Engineer: The target is the bacterial large ribosomal subunit protein uL5, and the binder is a 65-residue minibinder.
Target sequence: MKSLLEKINKDLRPTLQKELGVKNIHSLPSVAKTVINVGIRSDVGDKKVIENIIQDLKAIAGQSPVKTLAKKSVSAFKVREGQVVGLMVTLRGRRMYDFLDKLMNVTLARVRDFRGLEEKGFDSSGNYSIGLKDQTAFPEISSDQMKTPFGLQVTIVMRAENKDHAKKFLKLIGLPLKK
Starting binder sequence: DEELEALFKAVAEKFRSDVADVDDESEALNSAYFAFGNKIVASADDAEEFTKYFNKFLAYLREQQ

In silico complex, binder last:
């Protein structure tokens, strides 16, 4: 079975070059990185809960996340100095494309009542952000255990000349946008 | 610096709109984290840079009280 990266390089680049009218193949859009970001609520005080979230995210992404720590207390959010407020994984290269393949072809299909992604997820540069309400859509996550659900934000960071080129690329590789 | 403050302002406006009816400080933090992430993860080189800017954003929000 061809990997998504192999499909892009062998099958999809010629199509995209013709569609966009780009002379230089190095000007074709590509995915620069994919960032998986998880917010940790300030009322999560149990380090075991945070460690469980870390293990789930590690299973999902295929690499260990990095903690985002608050540098100073912020009483408005009940956050203490040194508290973990988020987790982040940055994926690049083949691991990134394998994750995107899984996301588009397995994970999103498992989301309840999934009707397609909305156009509003694109930013002005053509990057796309996907919010997932919990981790259970990912096949790596066992439903056998009682776990605290956590939301994930997946951001596909594009390298493209403009938003239109980025959109066309993402649609071509299989991003399931709402019709 | 001026571009960063304009970004913080835009994110703060969206964040406040998103949490207008939210009384839960833990949920508000989570909303701030995702709203900021939505705007900055593309620009941050790595998690360290993201953490630096998120903490600056938290300081910005604290000063707006």
């Amino acid at each position: 079975m061809k990997s998504l990266l192999e499909k892009i390089n062998k099958d999809l680049r010629p199509t995209l070059q013709k569609e966009l009218g780009v002379k230089n193949i190095h000007s074709l859009p590509s995915v620069a990185k994919t960032v998986i970001n998880v917010g940790i609520r300030s009322d999560v005080g149990d380090k075991k809960v945070i460690e469980n979230i870390i293990q789930d995210l590690k299973a999902i992404a295929g690499q260990s996340p990095v903690k985002t720590l608050a540098k100073k207390s912020v009483s408005a959010f009940k956050v203490r100095e040194g508290q973990v407020v988020g987790l982040m994984v940055t994926l690049r290269g083949r691991r990134m494309y394998d994750f995107l393949d899984k996301l588009m072809n397995v994970t999103l299909a498992r989301v309840r009542d999934f009707r397609g992604l909305e156009e509003k997820g694109f930013d002005s540069s053509g990057n796309y952000s996907i919010g997932l309400k919990d981790q259970t859509a990912f096949p790596e996550i066992s439903s056998d255990q009682m776990k605290t659900p956590f939301g994930l934000q997946v951001t596909i960071v594009m390298r493209a000349e403009n938003k239109d080129h980025a959109k066309k690329f993402l649609k071509l590789i299989g991003l399931p946008l709402k019709k | 610096d001026e571009e960063l403050e304009a970004l913080f302002k835009a994110v703060a406006e969206k964040f406040r709109s998103d949490v207008a009816d939210v009384d839960d400080e833990s949920e508000a933090l989570n909303s701030a984290y995702f709203a900021f992430g939505n705007k900055i993860v593309a620009s941050a080189d790595d998690a360290e840079e993201f953490t630096k800017y998120f903490n600056k954003f938290l300081a910005y929000l604290r000063e707006q009280q």

Analyst: The structures and binding effects discussed here are computed estimates, not measurements, and would need experiments to confirm them.

Engineer: The first candidate has two edits, Y33→L in helix 2 and F50→M in helix 3. How does it compare with the baseline, the starting design?

Analyst: It is predicted to be strongly harmful, so the baseline stays. In the baseline, binder Y33 hydrogen-bonds to target N37 and T68 and lies against N37, V38, G39, T68 and G86, while binder F50 rests on target T68 and M88. The model finds no reliable placement for the candidate, so there are no new contacts to compare. Leucine has neither tyrosine's ring nor its hydroxyl, which may matter here, but the two edits can't be separated.

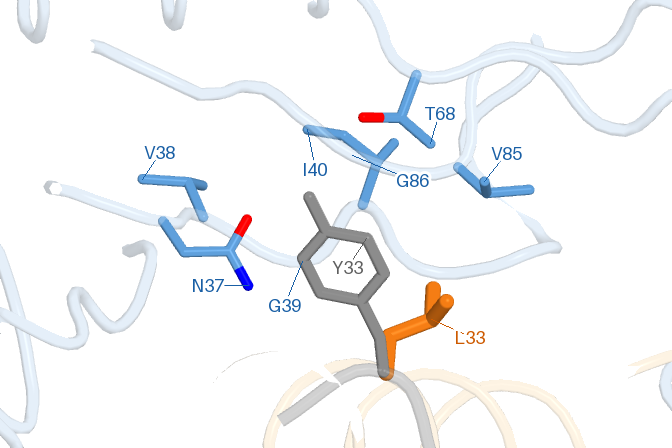
Y33→L, with the old side chain in gray, the new one in orange and target residues including N37, V38, T68 and G86 in blue. Here and below, any dashes link polar atoms that lie close in one sampled model; a bond that most other predictions lack is treated as absent in the text.

Engineer: Next, three edits on the same baseline: E27→Q and N30→D in helix 2, and L58→F in helix 3. Better or worse?

Analyst: The predicted effect is negative, and the baseline is kept. The edited positions hardly change their contacts. Residue 27 only grazes target R41 either way, residue 30 still sits against G39 and R41, and F58 covers V74 and F77 just as L58 did. The differences are next door: binder E25 loses its contacts with target F77 and K78, and binder S26 trades a hydrogen bond to S42 for ones to R41 and D43. Those losses may contribute, though the contacts don't single out an edit.

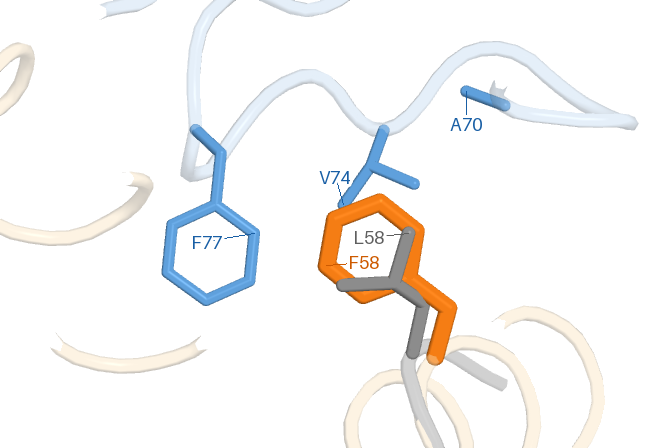
L58→F beside target residues A70, V74 and F77.

Engineer: Now E27→Q again, this time with L29→K, both in helix 2. What does the prediction say?

Analyst: This candidate scores far below the baseline, which stays in place. Binder L29 normally nestles among target S42, F77, V79 and V85. With lysine there, the model no longer commits to a binding arrangement. A likely reason is that a charged side chain suits such a largely nonpolar pocket poorly, although E27→Q is present too.

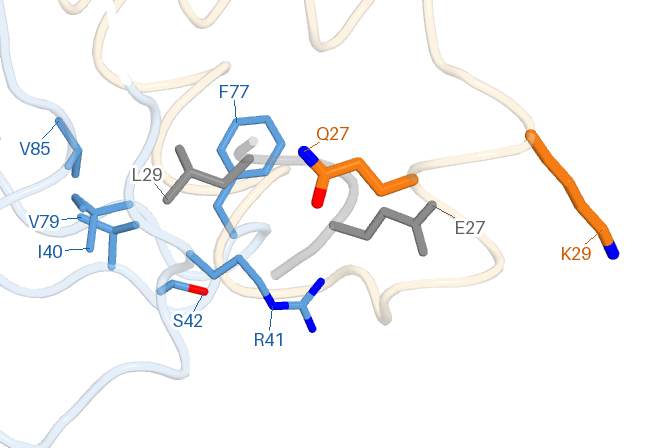
L29→K and E27→Q, laid onto the earlier design's pose, near target residues R41, S42, F77, V79 and V85.

Engineer: The next candidate pairs F34→M in helix 2 with F50→R in helix 3. Does it gain anything?

Analyst: No, it is predicted to be harmful, and the baseline holds. Binder F34 sits against target V38, G39 and Q153, and its backbone hydrogen-bonds to Q153. M34 keeps that bond and touches N37, V38, L152 and Q153, but not G39. R50 keeps M88 and loses T68. Elsewhere, binder L29 loses V85 and binder L58 loses F77. Swapping an aromatic ring for a charged group beside M88 may be part of the cost, but the data don't isolate it.

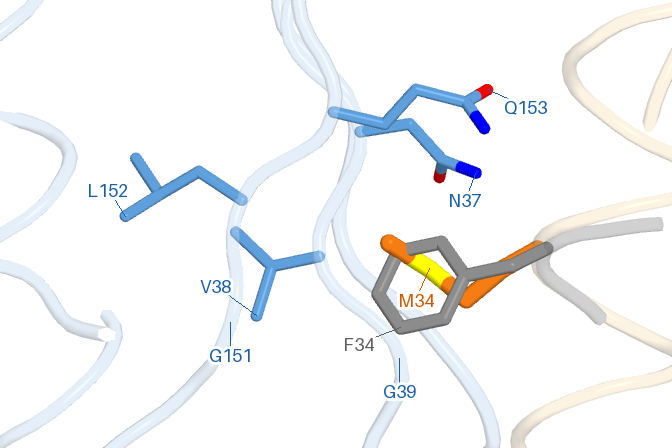
F34→M near target residues N37, V38, G39, L152 and Q153.

Engineer: What about E25→D, F34→Y and A42→I, all in helix 2?

Analyst: That trio scores below the baseline, so nothing is carried forward. Y34 keeps its neighbors V38, G39 and Q153 and adds side-chain hydrogen bonds to the target backbone at G39 and G151, but the backbone bond to Q153 is gone. I42 touches N127 as well as V157, which was A42's only partner. D25 keeps K78 but loses F77, perhaps because its side chain is shorter than glutamate's. The gains evidently don't make up for the losses in the prediction.

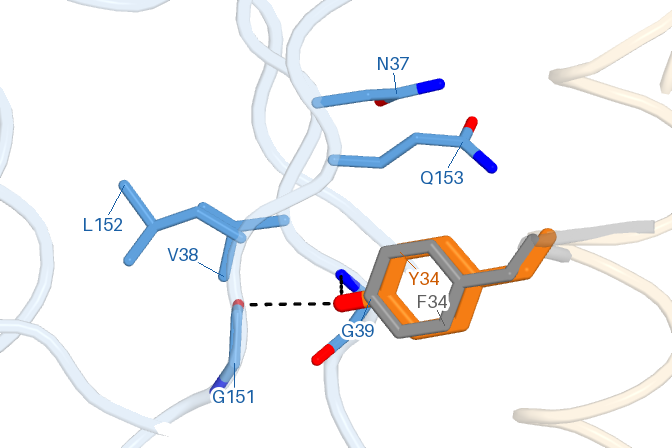
F34→Y near target residues V38, G39, G151 and Q153.

Engineer: Next come L29→E and A42→M in helix 2, with L58→I in helix 3. How does that fare?

Analyst: It is predicted to be severely harmful, and the baseline remains. L29 and L58 both lie against target F77, L29 also reaching S42, V79 and V85, and L58 reaching V74. A42 rests on V157. The modelled complex is too uncertain to show what replaces these contacts. As with lysine, a charge at position 29 is a plausible problem among nonpolar neighbors, but three edits changed at once.

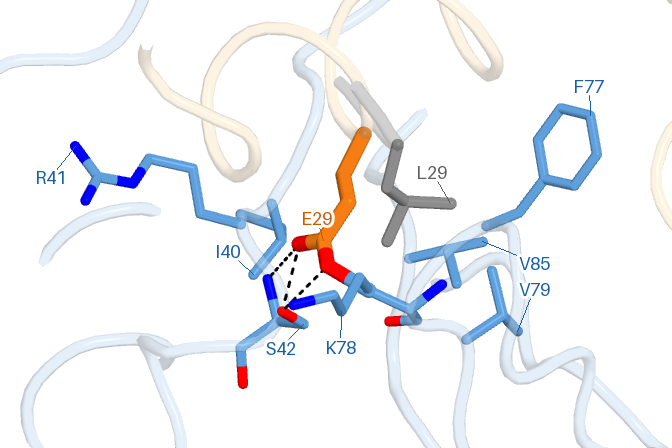
L29→E near target residues S42, F77, V79 and V85.

Engineer: Another trio: S26→L in helix 2, A44→S in the loop after it, and L58→H in helix 3. Any improvement?

Analyst: None; the predicted effect is strongly negative, and the baseline is unchanged. Binder S26 sits against target R41 and D43, hydrogen-bonding to S42 and to the backbone of D43. Leucine can't form those side-chain hydrogen bonds, which may hurt at this polar spot. A44's backbone bonds to target K33, and L58 covers V74 and F77. The candidate has no dependable pose, so the three effects can't be told apart.

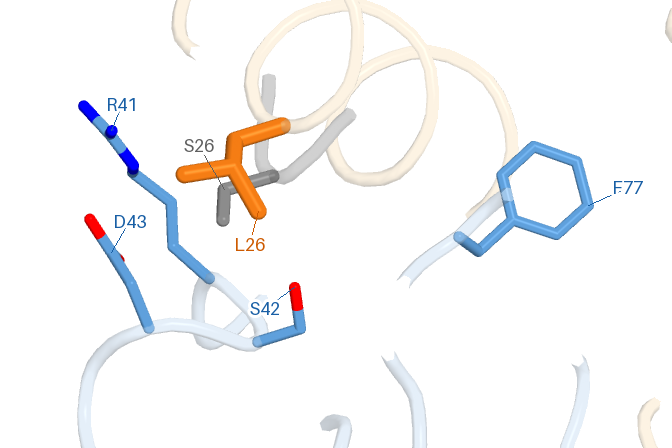
S26→L near target residues R41, S42, D43 and F77.

Engineer: Then D45→G, in the loop before helix 3, and L58→R within that helix. Helpful or harmful?

Analyst: Harmful by a wide margin in the prediction, so the baseline stays. D45 makes only slight contact with target K33 and R92, whereas L58 is pressed against V74 and F77. The model again gives no trustworthy placement. Arginine's charge is a poor match for that nonpolar contact, and target K71 and K72 are close by, so L58→R is the likelier culprit, though not a proven one.

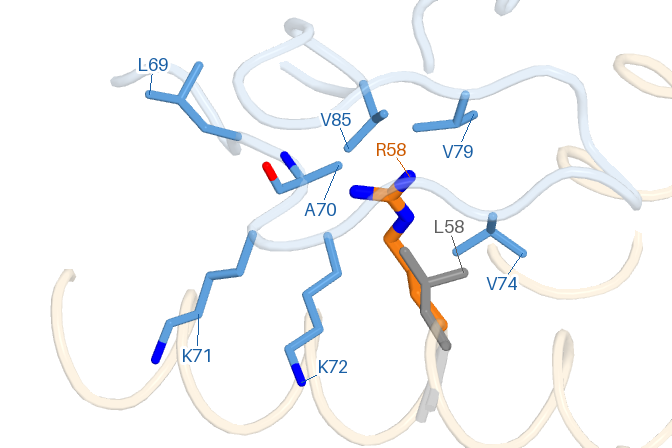
L58→R, laid onto the earlier design's pose, near target residues K71, K72, V74 and V79.

Engineer: Now E25→P at the start of helix 2 and R62→V in helix 3. Where does this land?

Analyst: It scores above the baseline and becomes the new one. P25 keeps E25's contacts with target F77 and K78; proline is often tolerated in a helix's first turn. R62 had been near target K72, positive beside positive. V62 removes that likely repulsion and just grazes V74. Binder L58 loses its own contact with V74, yet the overall prediction still improves. The pair shares the credit.

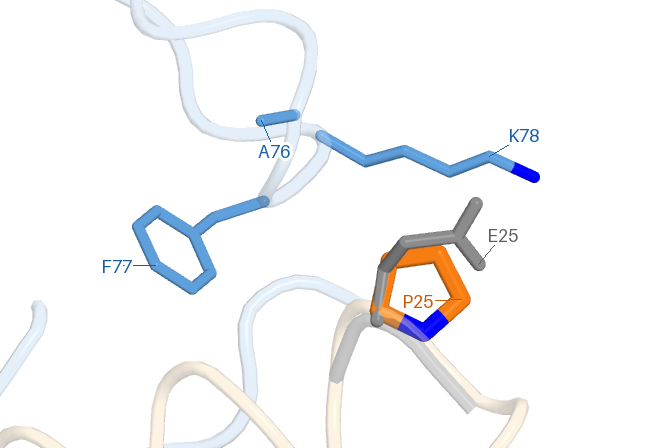
E25→P near target residues A76, F77 and K78.

Engineer: On that new baseline, the next candidate has Y33→F in helix 2 and F50→L in helix 3. What happens?

Analyst: It is predicted to be harmful, so the baseline is kept. The whole binder shifts on the target. F33 ends up without a lasting target contact, where Y33 had hydrogen bonds to N37 and T68 and a broad surface around them. L50 keeps M88 but not T68. Binder D23 gains a salt bridge with target R41, while S26 loses its contacts with R41, S42 and D43. With the pose moved, the result says little about the tyrosine hydroxyl alone.

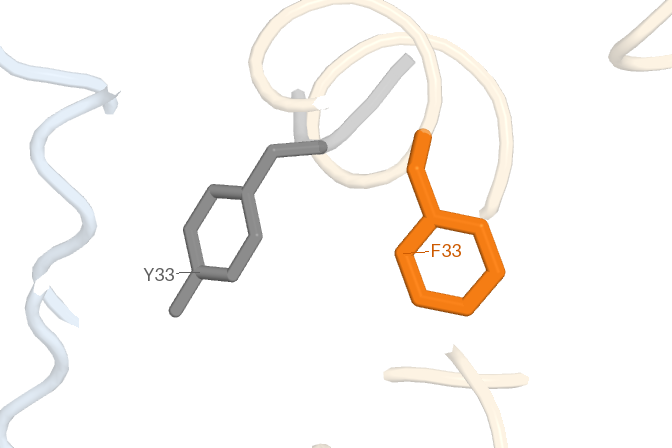
Y33→F, with the old binder laid onto the new pose and no target residue close enough to be drawn.

Engineer: Next are D24→A in the loop before helix 2, plus F34→Y and A42→R within the helix. Does the combination pay off?

Analyst: It scores below the baseline, which stays. R42 gains a salt bridge with target D123 and keeps V157. Y34 keeps all of F34's contacts and adds hydrogen bonds to the target backbone at G39 and G151. A24, however, loses D24's salt bridge with target R41, since alanine has no charge to offer. That loss is a reasonable suspect, but the test doesn't isolate it.

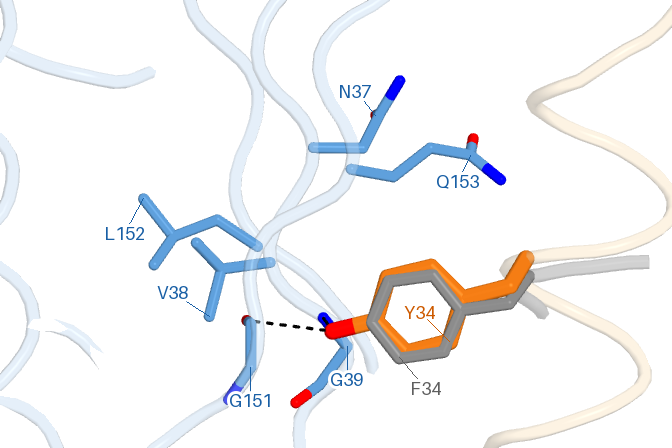
F34→Y near target residues V38, G39, G151 and Q153.

Engineer: How about N30→Q and V41→I, both in helix 2?

Analyst: The pair is predicted to be helpful and becomes the new baseline. Q30 still sits against target G39 and R41, now reaches I40, and hydrogen-bonds to the backbone of G39. I41 keeps V35 and T155, adds N37 and M88, and its backbone bonds to K33. Isoleucine's extra bulk probably helps it cover this mostly nonpolar patch. Two contacts are lost, Y33's hydrogen bond to N37 and F50's contact with T68, but the net prediction is positive.

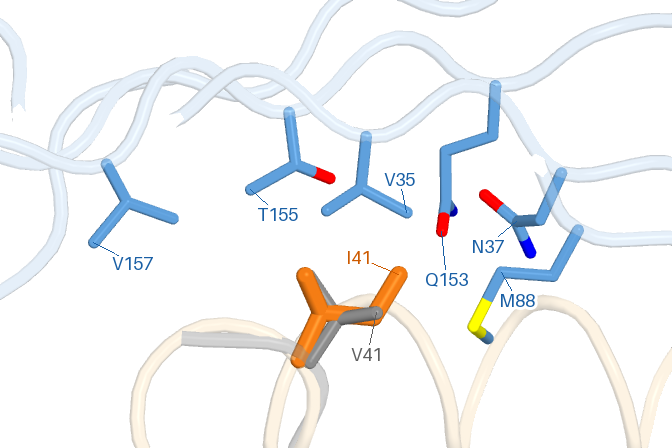
V41→I near target residues V35, N37, M88 and T155.

Engineer: Now N38→S in helix 2, with A47→W and F50→V in helix 3. Better?

Analyst: Worse, according to the prediction, so the baseline holds. Oddly, the listed contacts are the same. S38 keeps the backbone hydrogen bond to target Q153, W47 still rests on V66, and V50 still touches M88. The contacts therefore don't explain the drop. Tryptophan is far bulkier than alanine and valine smaller than phenylalanine, so the fit may suffer, but that is only a guess.

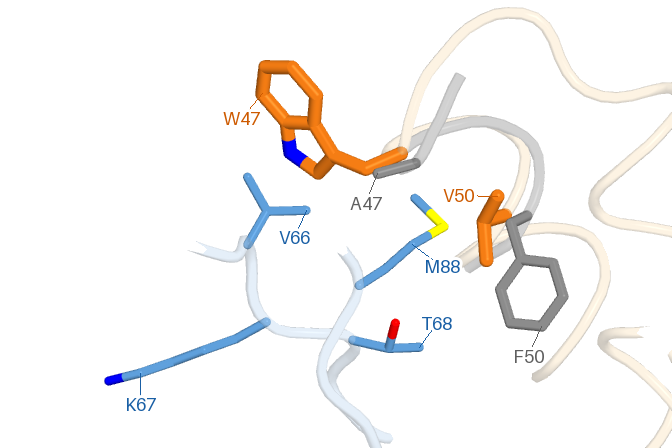
A47→W and F50→V near target residues V66, K67, T68 and M88.

Engineer: The next candidate combines G37→K and A42→N, again in helix 2. What does that do?

Analyst: It falls far below the baseline, which is retained, even though it gains contacts. K37 hydrogen-bonds to target N37, Q153 and T155, where G37 made only light contact. N42 bonds to S125 and N127 but gives up V157. Meanwhile, the backbone bonds from binder F34 and N38 to target Q153 disappear, and Y33 swaps its bond to T68 for one to N37. The new polar contacts may come at the expense of an arrangement that already worked.

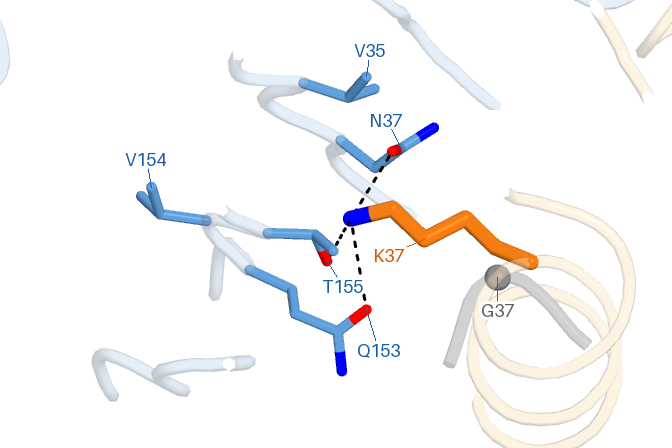
G37→K near target residues V35, N37, Q153 and T155.

Engineer: Three more helix 2 edits: A28→R, N38→R and A42→P. Where do they come out?

Analyst: Above the baseline, so this candidate replaces it. R38 loses the backbone bond to target Q153, but its side chain hydrogen-bonds to the backbone of K120 and G121 and lies along G121 and S129. P42 keeps V157 and adds N127. R28 still rests on F77, as A28 did. Arginine's long polar side chain plausibly explains the new reach at position 38, but the gain belongs to the trio.

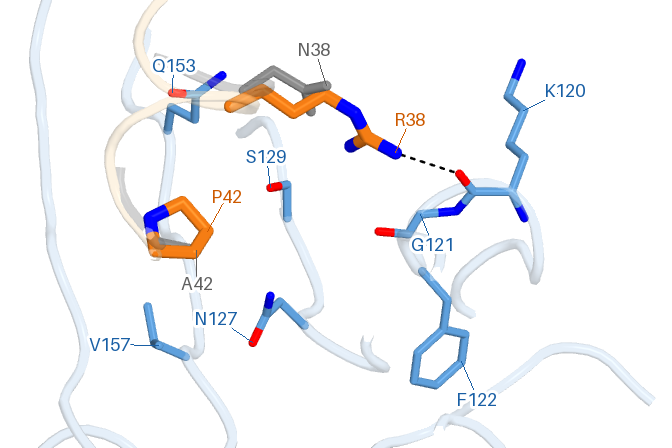
N38→R and A42→P near target residues K120, G121, N127, S129 and V157.

Engineer: On that baseline, S26→G and F34→N, both in helix 2. Any benefit?

Analyst: No, the predicted effect is negative, and the baseline stays. G26 has no side chain to replace S26's hydrogen bonds to S42 and to the backbone of S42 and D43; only faint contact with the target remains. N34 keeps the backbone bond to Q153 but loses the surface F34 laid against V38, G39 and Q153. Both losses look costly, and a new contact between binder F50 and target T68 doesn't offset them.

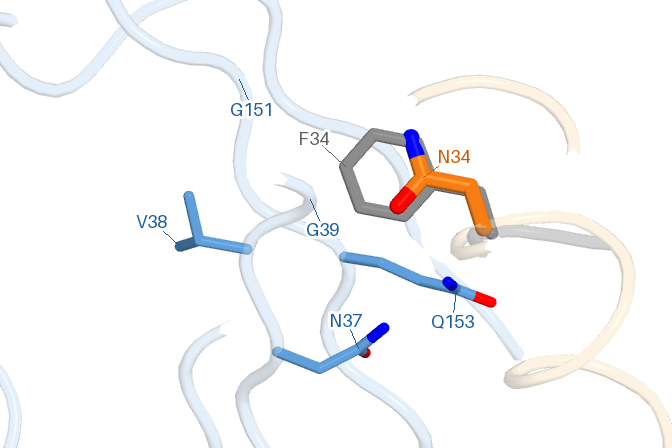
F34→N near target residues N37, V38, G39, G151 and Q153.

Engineer: And Y33→F in helix 2 with K52→D in helix 3?

Analyst: Essentially neutral: the candidate scores level with the baseline, which is kept. F33 loses the hydrogen bonds to target T68 and the backbone of L87 but still covers N37, V38, G39, T68 and G86. D52 forms a salt bridge with target K71, opposite charges meeting where K52 had no steady partner. The gain and the loss may cancel out, though the pair can't prove it.

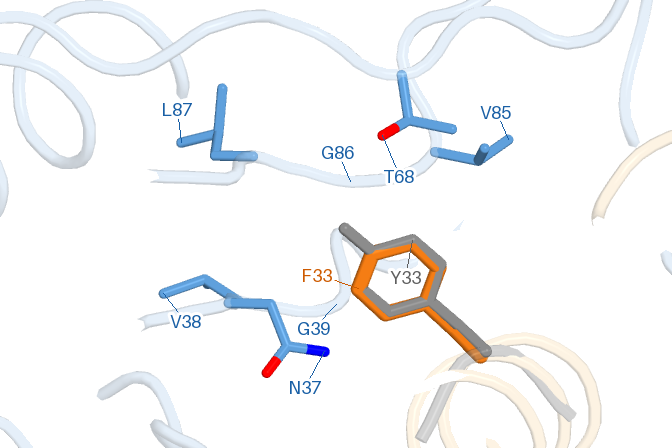
Y33→F near target residues N37, V38, T68, G86 and L87.

Engineer: Which design is the overall best, then?

Analyst: The one carrying E25→P, A28→R, N30→Q, N38→R, V41→I, A42→P and R62→V. It is predicted to be far better than the starting design, with a confidently modelled interface.
Final binder sequence: DEELEALFKAVAEKFRSDVADVDDPSERLQSAYFAFGRKIIPSADDAEEFTKYFNKFLAYLVEQQ

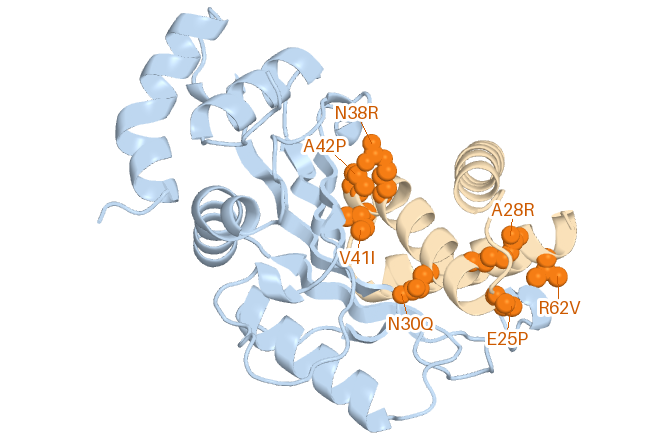
The whole final complex, with the target in pale blue, the binder in pale orange and the side chains that differ from the start as orange spheres.

Engineer: What does this target want from a binder?

Analyst: The predictions favor a nonpolar core with polar contacts around it. Leucines at 29 and 58 sit against target F77, and every candidate that changes either one scores lower, most severely when a charge goes in. Phenylalanine at 34 and 50 also looks worth keeping: no replacement appears in an improved candidate, though each was tested alongside other edits. Position 33 favors an aromatic ring; phenylalanine is level with tyrosine in one pairing but worse in another. Isoleucine at 41 suits the patch around target V35 and M88.

At the edges, small, polar S26 serves target R41, S42 and D43, and D24 pairs with R41. Q30 and R38 reach the target's backbone. Near the lysines at 71 and 72, avoid adding positive charge; an acidic residue at 52 is a reasonable option, not a shown gain. Proline at 25 and 42 appears only in improved candidates, but never alone.

Finally, don't just count contacts. G37→K with A42→N adds hydrogen bonds and still scores far lower, so the predictions favor protecting the existing fit before adding new reach.